Designing a minibinder against a bacterial multi-ubiquitin domain-containing protein

The target, a bacterial multi-ubiquitin domain-containing protein or one domain of it: MSENRENPGHHDHDEDHEKTRTIVVNGREKEVSQKEISFNEVVILAFGSAPGGDNIIFTVTYKRGHGDKPEGTLVEGDSVKIKDGMIFNVTRTDKS

The starting minibinder, 82 residues long: SRLRFLRESEAIFRFFDRNFVFSERNFARVRELAGEAYLAVRRGDERRIRRVLREVMRLAGVDDSNLEEFYEYFMRWVRRRQ

In silico complex, binder last:
Amino acid sequence: MSENRENPGHHDHDEDHEKTRTIVVNGREKEVSQKEISFNEVVILAFGSAPGGDNIIFTVTYKRGHGDKPEGTLVEGDSVKIKDGMIFNVTRTDKS
Amino acid sequence: SRLRFLRESEAIFRFFDRNFVFSERNFARVRELAGEAYLAVRRGDERRIRRVLREVMRLAGVDDSNLEEFYEYFMRWVRRRQ
Repeated sequence: MSENRENPGHHDHDEDHEKTRTIVVNGREKEVSQKEISFNEVVILAFGSAPGGDNIIFTVTYKRGHGDKPEGTLVEGDSVKIKDGMIFNVTRTDKS
Repeated sequence: SRLRFLRESEAIFRFFDRNFVFSERNFARVRELAGEAYLAVRRGDERRIRRVLREVMRLAGVDDSNLEEFYEYFMRWVRRRQ
């Protein structure tokens, strides 16, 4: 319950006037400055782009999220609040 | 010993769980892989460590193109624990 304070001092630095947050996307740490992140933004962080094709489906799941929704699925068209240490998986599925 | 194996396997499982989202149906397999990783680390078997980490990534449903980056991150965390 009180585990959300794991790195209390890291993100409080005032040098930039904007907070940065460290999240994990597909096992890679990413520094981000936005307070919310969209489905498309997470896909781009995972793969560098969201390559087209009617048969490519991305699934975004997360955990250690903010507040009342600490985990779930982020669907296309939606965004979620970011918290330090938030974890995202992006799965690419090729459907015929 | 069995106690050390269980303790270190749990620590590795938590490391995997802090880096990926797993379906609950995969937790038992990920715990097995954590134990395999512990034994491979003890033996210095780098190929087996990589093989375990690749399977962890597959169970998370993520591309293994960053396997070497994750391997280096995992080994850095392991060395910090010694």

The site on the target is built mostly from β-strands, which supply Val24, Arg28, Glu29, Thr61 to Lys63, and Ile87 to Arg92. Loops add Asn26, Gly27 and Arg64, and a helix adds Phe47. Every structure and binding outcome here comes from computation, with no experimental measurement behind it.

Each mutant is made from, and compared with, the best design so far, called the baseline. Mutations are always in the binder. The first baseline is the starting design, which cannot be placed reliably on the target.

Mutant 1. D17L/F20R/F70Y is a poorer predicted binder. It removes an acid from helix 1, puts a positive charge in the following loop and adds a hydroxyl in helix 4. Neither design docks convincingly, so contacts cannot explain the loss.

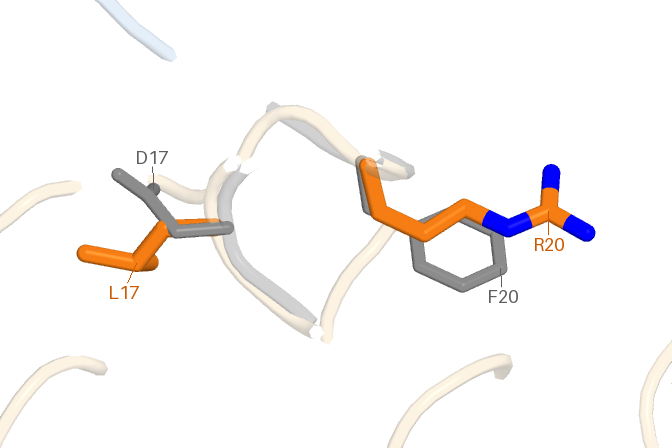
F20R and D17L, with the old binder overlaid on the new pose, old side chains gray and new ones orange; target residues, blue in close-ups, are too distant to appear. Here and below, any dashes link polar atoms that lie close in one sampled model; the text counts only contacts that most of the models share.

Mutant 2. G61L/N66D leaves predicted binding about the same. Both loop positions now have identifiable partners: the Leu61 backbone hydrogen-bonds to target Thr91, and Asp66 lies against target Arg28 in a salt bridge. Plausible as these contacts are, they bring no clear advantage, and neither mutation is kept.

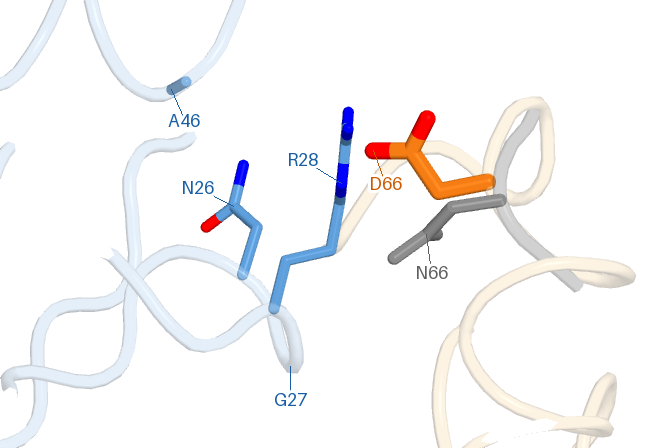
N66D with target Asn26, Gly27, Arg28 and Ala46.

Mutant 3. F20H/E69Y gives a predicted loss. The binder's loop ring becomes smaller and more polar, while helix 4 trades an acid for an aromatic. The binding mode remains undefined.

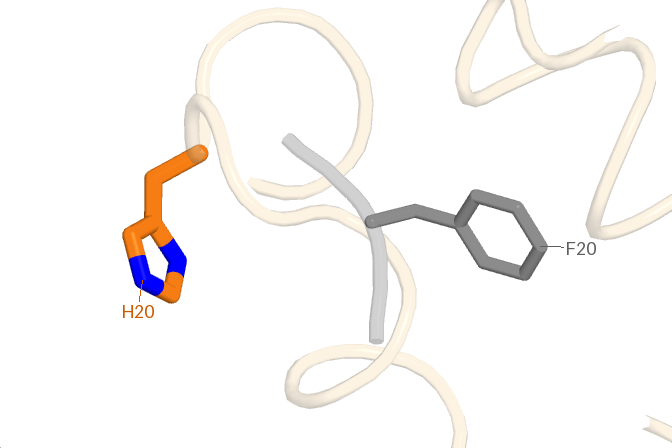
F20H, with the old binder overlaid on the new pose and no target residue in range.

Mutant 4. With D17E/A60K, the result is a predicted loss. The helix 1 acid grows by a methylene and helix 3 gains a long, positive side chain, but there is no trustworthy interface in which to judge either.

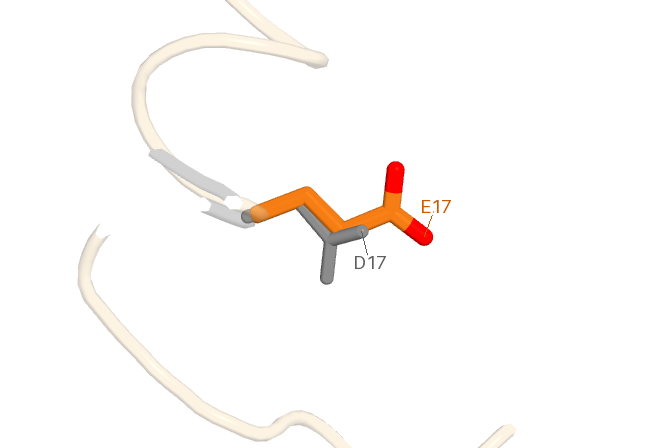
D17E, with the old binder superposed on the new pose and no target residue nearby.

Mutant 5. F20S/A60S/E69S makes a poorer predicted binder. Serines replace a ring, a methyl group and an acid. Serine offers little packing surface and is a weak helix former, though without a settled pose these are only possible causes.

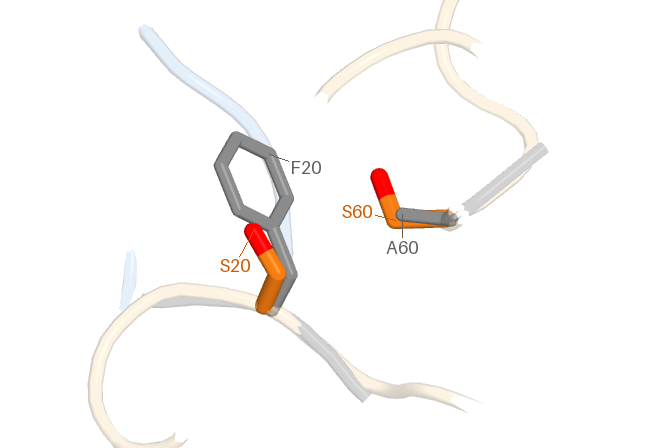
F20S and A60S, with the old binder overlaid on the new pose and no target residue close enough to show.

Mutant 6. V21T/N66T brings a predicted loss. Threonine keeps the branched shape of binder Val21 while making it more polar, and it also replaces the amide at loop position 66. Docking is uncertain before and after.

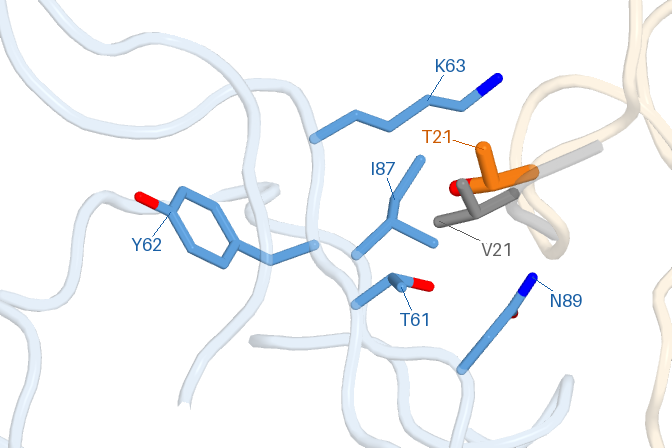
V21T with target Thr61, Tyr62, Lys63, Ile87 and Asn89.

Mutant 7. F20L/V21E is a poorer predicted binder. A hydrophobic pair in the binder's loop loses its aromatic ring and acquires a charge. No dependable contacts show which change matters.

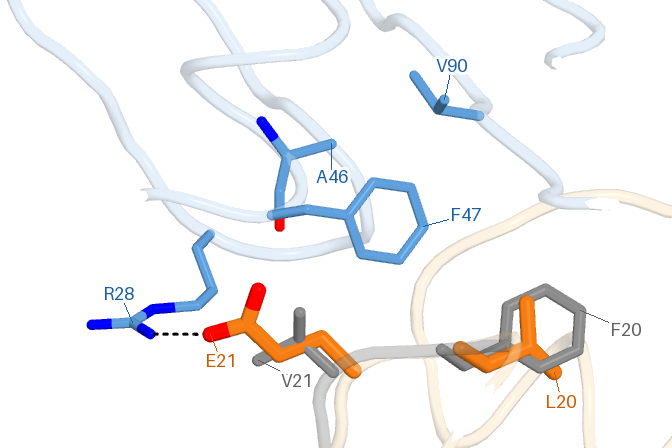
V21E and F20L, with the old binder overlaid on the new pose, beside target Arg28, Ala46, Phe47 and Val90.

Mutant 8. V21W/F70Y produces a predicted loss. A much larger hydrophobic side chain at binder position 21, paired here with tyrosine in helix 4, fails to establish a clear pose. The starting design remains the baseline.

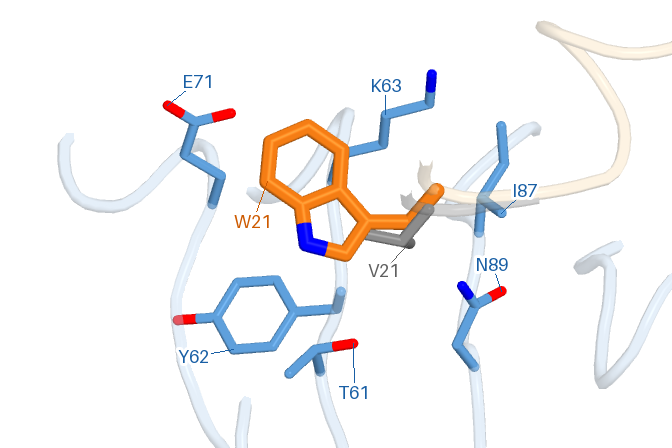
V21W with target Thr61, Tyr62, Lys63, Glu71, Ile87 and Asn89.

Mutant 9. V21I/Y73R produces a large predicted gain. The binder now docks in a defined way. Its Ile21 nestles against target Thr61, Tyr62, Lys63, Ile87 and Asn89 and makes a backbone hydrogen bond to that asparagine. Isoleucine has one more carbon than valine and may better fill this patch, where even the polar residues offer nonpolar surface.

In helix 4, binder Arg73 hydrogen-bonds to the backbone of target Gly27 and rests on target Glu29, forming a salt bridge that tyrosine could not. The two contributions cannot be separated, and both mutations enter the baseline.

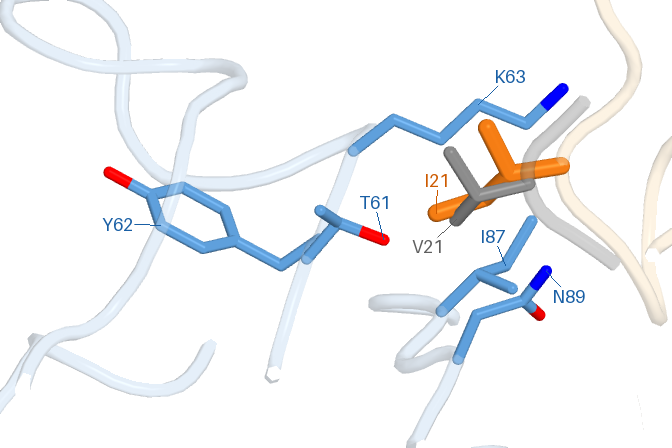
V21I with target Thr61, Tyr62, Lys63, Ile87 and Asn89.

Mutant 10. F20L/I21S is a far poorer predicted binder. In the baseline, Phe20 covers target Asn26 and Gly27, and its backbone hydrogen-bonds to target Lys63. Leucine lacks that flat ring, and serine lacks the hydrocarbon bulk of Ile21. The defined pose disappears, probably because two adjacent packing surfaces are weakened at once.

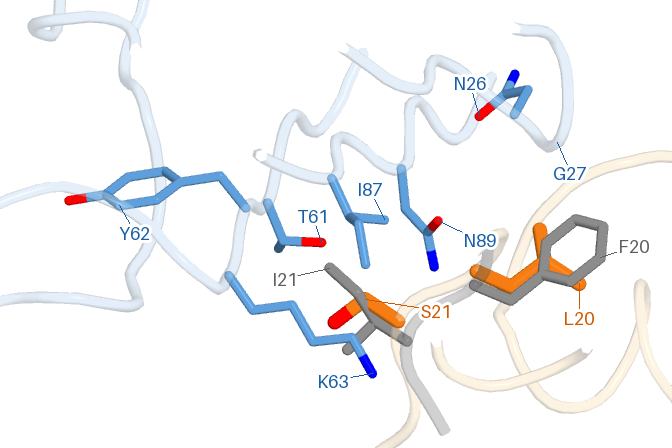
I21S and F20L with target Asn26, Gly27, Thr61 to Lys63, Ile87 and Asn89.

Mutant 11. F20Y/I21G/G61D causes a large predicted loss. Tyrosine preserves the ring, but glycine strips away the side chain at binder position 21 and makes the loop more flexible. Binder Gly61, which only grazes target Thr91, becomes an acid. Reliable docking is lost, with the missing isoleucine a likely but unproven cause.

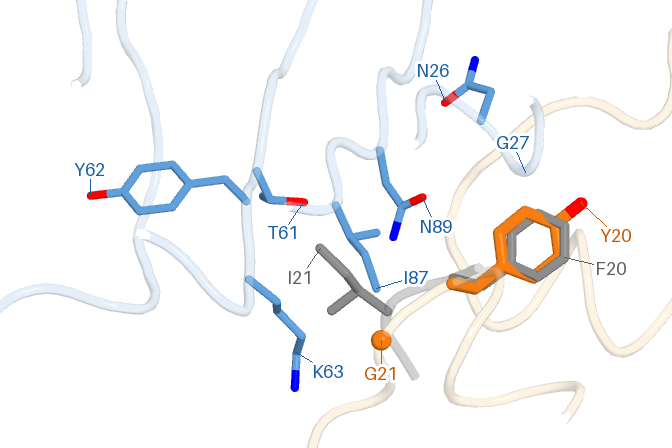
I21G and F20Y with target Asn26, Gly27, Thr61 to Lys63, Ile87 and Asn89.

Mutant 12. D17G/I21E/R73F makes a much poorer predicted binder. Baseline Asp17 forms salt bridges with target Lys63 and Arg64, and Arg73 pairs with target Glu29. The mutant removes both binder charges and puts a carboxylate in place of the well-packed Ile21. Any of these could explain why no clear pose survives.

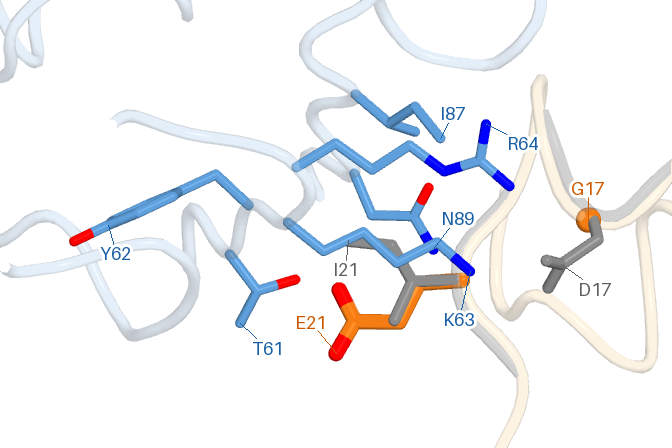
I21E and D17G, with the mutant overlaid on the earlier pose, beside target Thr61 to Arg64, Ile87 and Asn89.

Mutant 13. L3E/R18E/N19W is a better predicted binder. Where binder Asn19 touches target Val24, the broad indole of Trp19 extends over Gly27 and Glu29 as well. Binder Arg18 lies against target Arg64, whereas Glu18 only brushes it, and position 3 has no lasting contact in either design. Wider packing and relief of charge repulsion are both reasonable explanations.

Elsewhere, binder Ile21 gains contact with target Phe88. The binder also gives up the hydrogen bond from Asn66 to target Arg28, and the packing of Phe70 and Arg73 on target Gly27 and Glu29 respectively. All three mutations join the baseline.

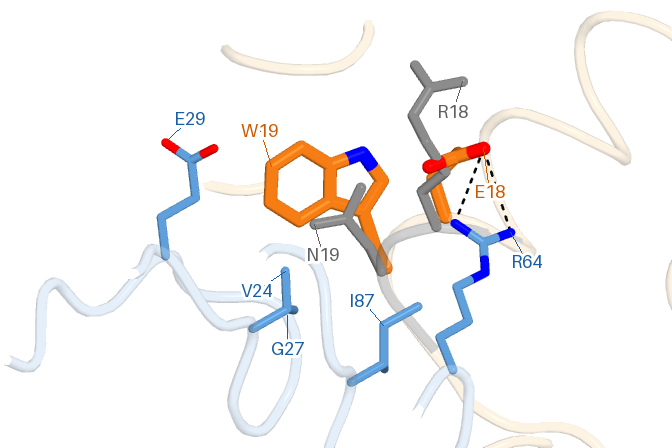
N19W and R18E with target Val24, Gly27, Glu29, Arg64 and Ile87.

Mutant 14. For E18A/E69R, the predicted loss is large. Binder Glu69 forms a salt bridge with target Arg28; Arg69 still reaches that residue but sets one positive charge beside another. Ala18, like Glu18, makes only glancing contact. Repulsion at position 69 is the likelier cause, although removing an acid near target Arg64 may add to it.

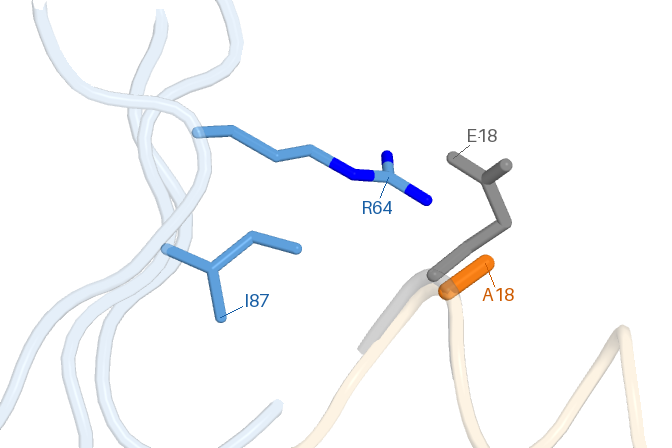
E18A with target Arg64 and Ile87.

Mutant 15. F20V/I21V/D63S is a far poorer predicted binder, with no dependable pose. Binder Asp63 hardly meets target Phe47, so suspicion falls on positions 20 and 21. Both stay hydrophobic but shrink, which suggests that size and shape matter as well as hydrophobicity.

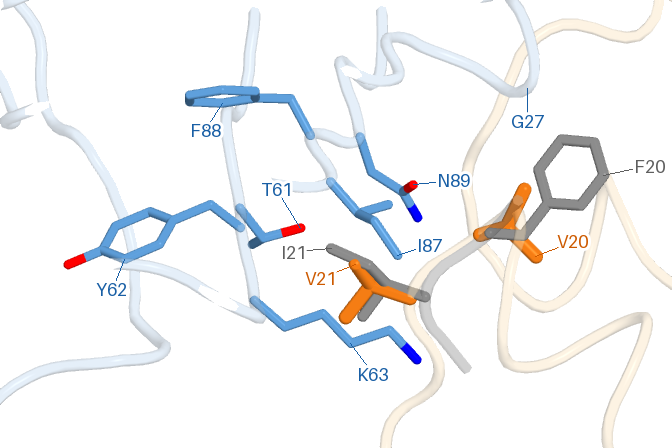
I21V and F20V with target Gly27, Thr61 to Lys63 and Ile87 to Asn89.

Mutant 16. D17I/E69S/R73P leads to a large predicted loss. It deletes the acids that pair with target Lys63 and Arg28, along with the arginine that hydrogen-bonds to target Gly27. Proline may also distort helix 4. The binder no longer docks reliably, and no single mutation can be blamed.

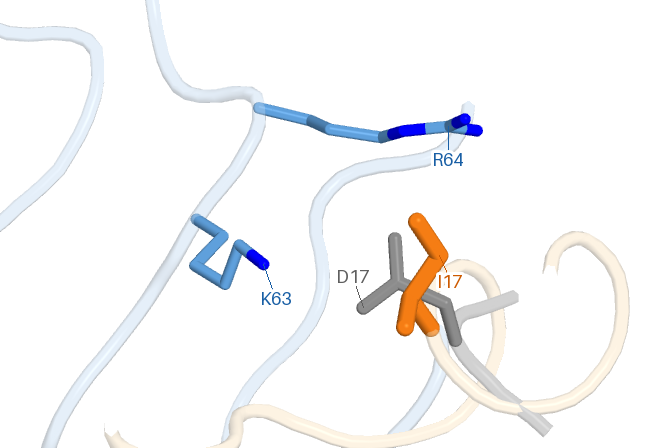
D17I with target Lys63 and Arg64.

Mutant 17. F20Y/D63E gives a predicted gain. Binder Tyr20 keeps the packing on target Gly27 and the backbone hydrogen bond to target Lys63, but drops the contact with target Asn26. Where binder Asp63 merely skims target Phe47, Glu63 forms a salt bridge with target Arg92, presumably through its extra reach. That bridge may account for the gain, but the mutations arrive together, and both are carried into the baseline.

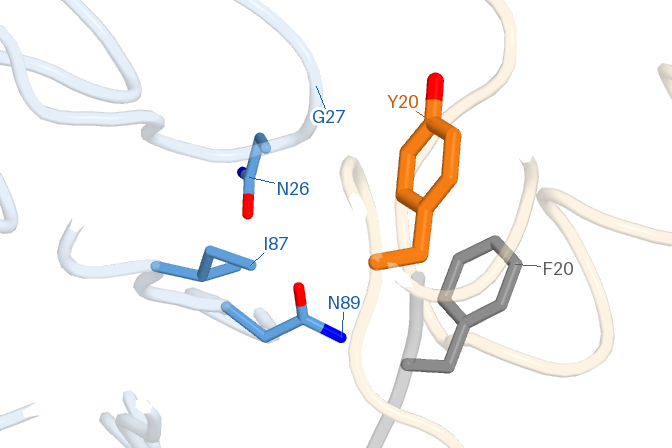
F20Y with target Asn26, Gly27, Ile87 and Asn89.

Mutant 18. I21L/E63G/R73F is a much poorer predicted binder, and its placement becomes uncertain. Leucine matches isoleucine in size but branches farther from the backbone, so it may fit the target's strands less well. The side chains that bind target Arg92 and Gly27 are also removed, so this is no clean test of leucine.

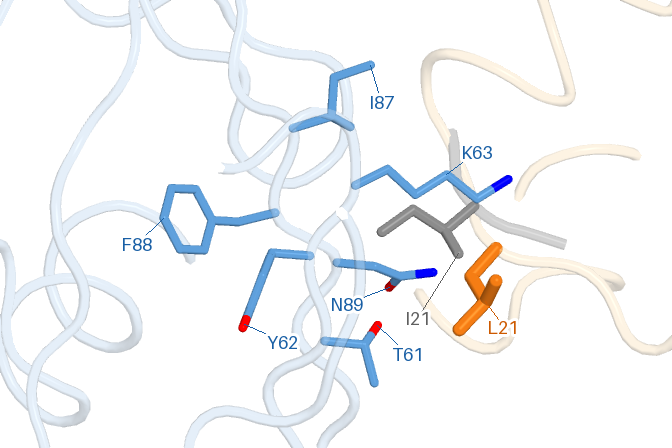
I21L with target Thr61 to Lys63 and Ile87 to Asn89.

Mutant 19. Y20V/I21T results in a large predicted loss. Valine removes the ring at binder position 20, next to target Gly27, and threonine keeps the β-branch of Ile21 while being smaller and polar. The loss of a defined pose suggests that branching cannot make up for the missing packing surface.

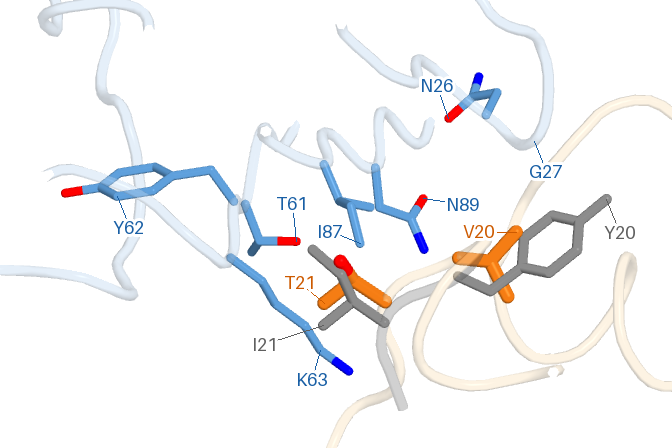
I21T and Y20V with target Asn26, Gly27, Thr61 to Lys63, Ile87 and Asn89.

The best design overall is mutant 17, which carries L3E/R18E/N19W/F20Y/V21I/D63E/Y73R. It is a far better predicted binder than the start, and its interface is modelled with confidence.

Its sequence: SRERFLRESEAIFRFFDEWYIFSERNFARVRELAGEAYLAVRRGDERRIRRVLREVMRLAGVEDSNLEEFYERFMRWVRRRQ

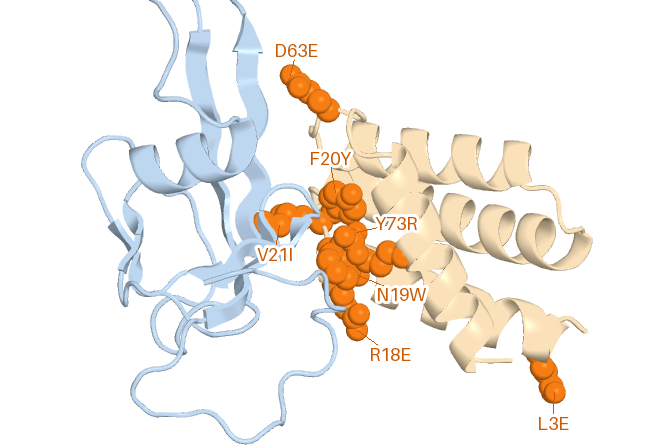
The whole final complex, with the target pale blue, the binder pale orange and the side chains that differ from the start as orange spheres.

The predictions favor an interface centered on binder positions 19 to 21: a broad aromatic at 19 across target Val24, Gly27 and Glu29, phenylalanine or tyrosine at 20 over target Gly27, and isoleucine at 21 against the target strands bearing Lys63 and Asn89. Backbone hydrogen bonds hold this arrangement, linking binder positions 17 and 20 to target Lys63, 21 and 60 to target Asn89, and 61 to target Thr91. Binder Val62 and Asn66 add contacts around target Asn26.

Around that center, they favor acids facing the target's basic residues: Asp17 for Lys63 and Arg64, Glu63 for Arg92, and Glu69 for Arg28. Arginine at binder position 73 supplies a hydrogen bond to the backbone of target Gly27.

Because every mutant combines mutations, these preferences are inferences. With that caution, the predictions argue against losing the ring at 20, putting smaller, polar or differently shaped residues at 21, removing the charges at 17, 69 and 73, and placing a positive charge opposite target Arg28.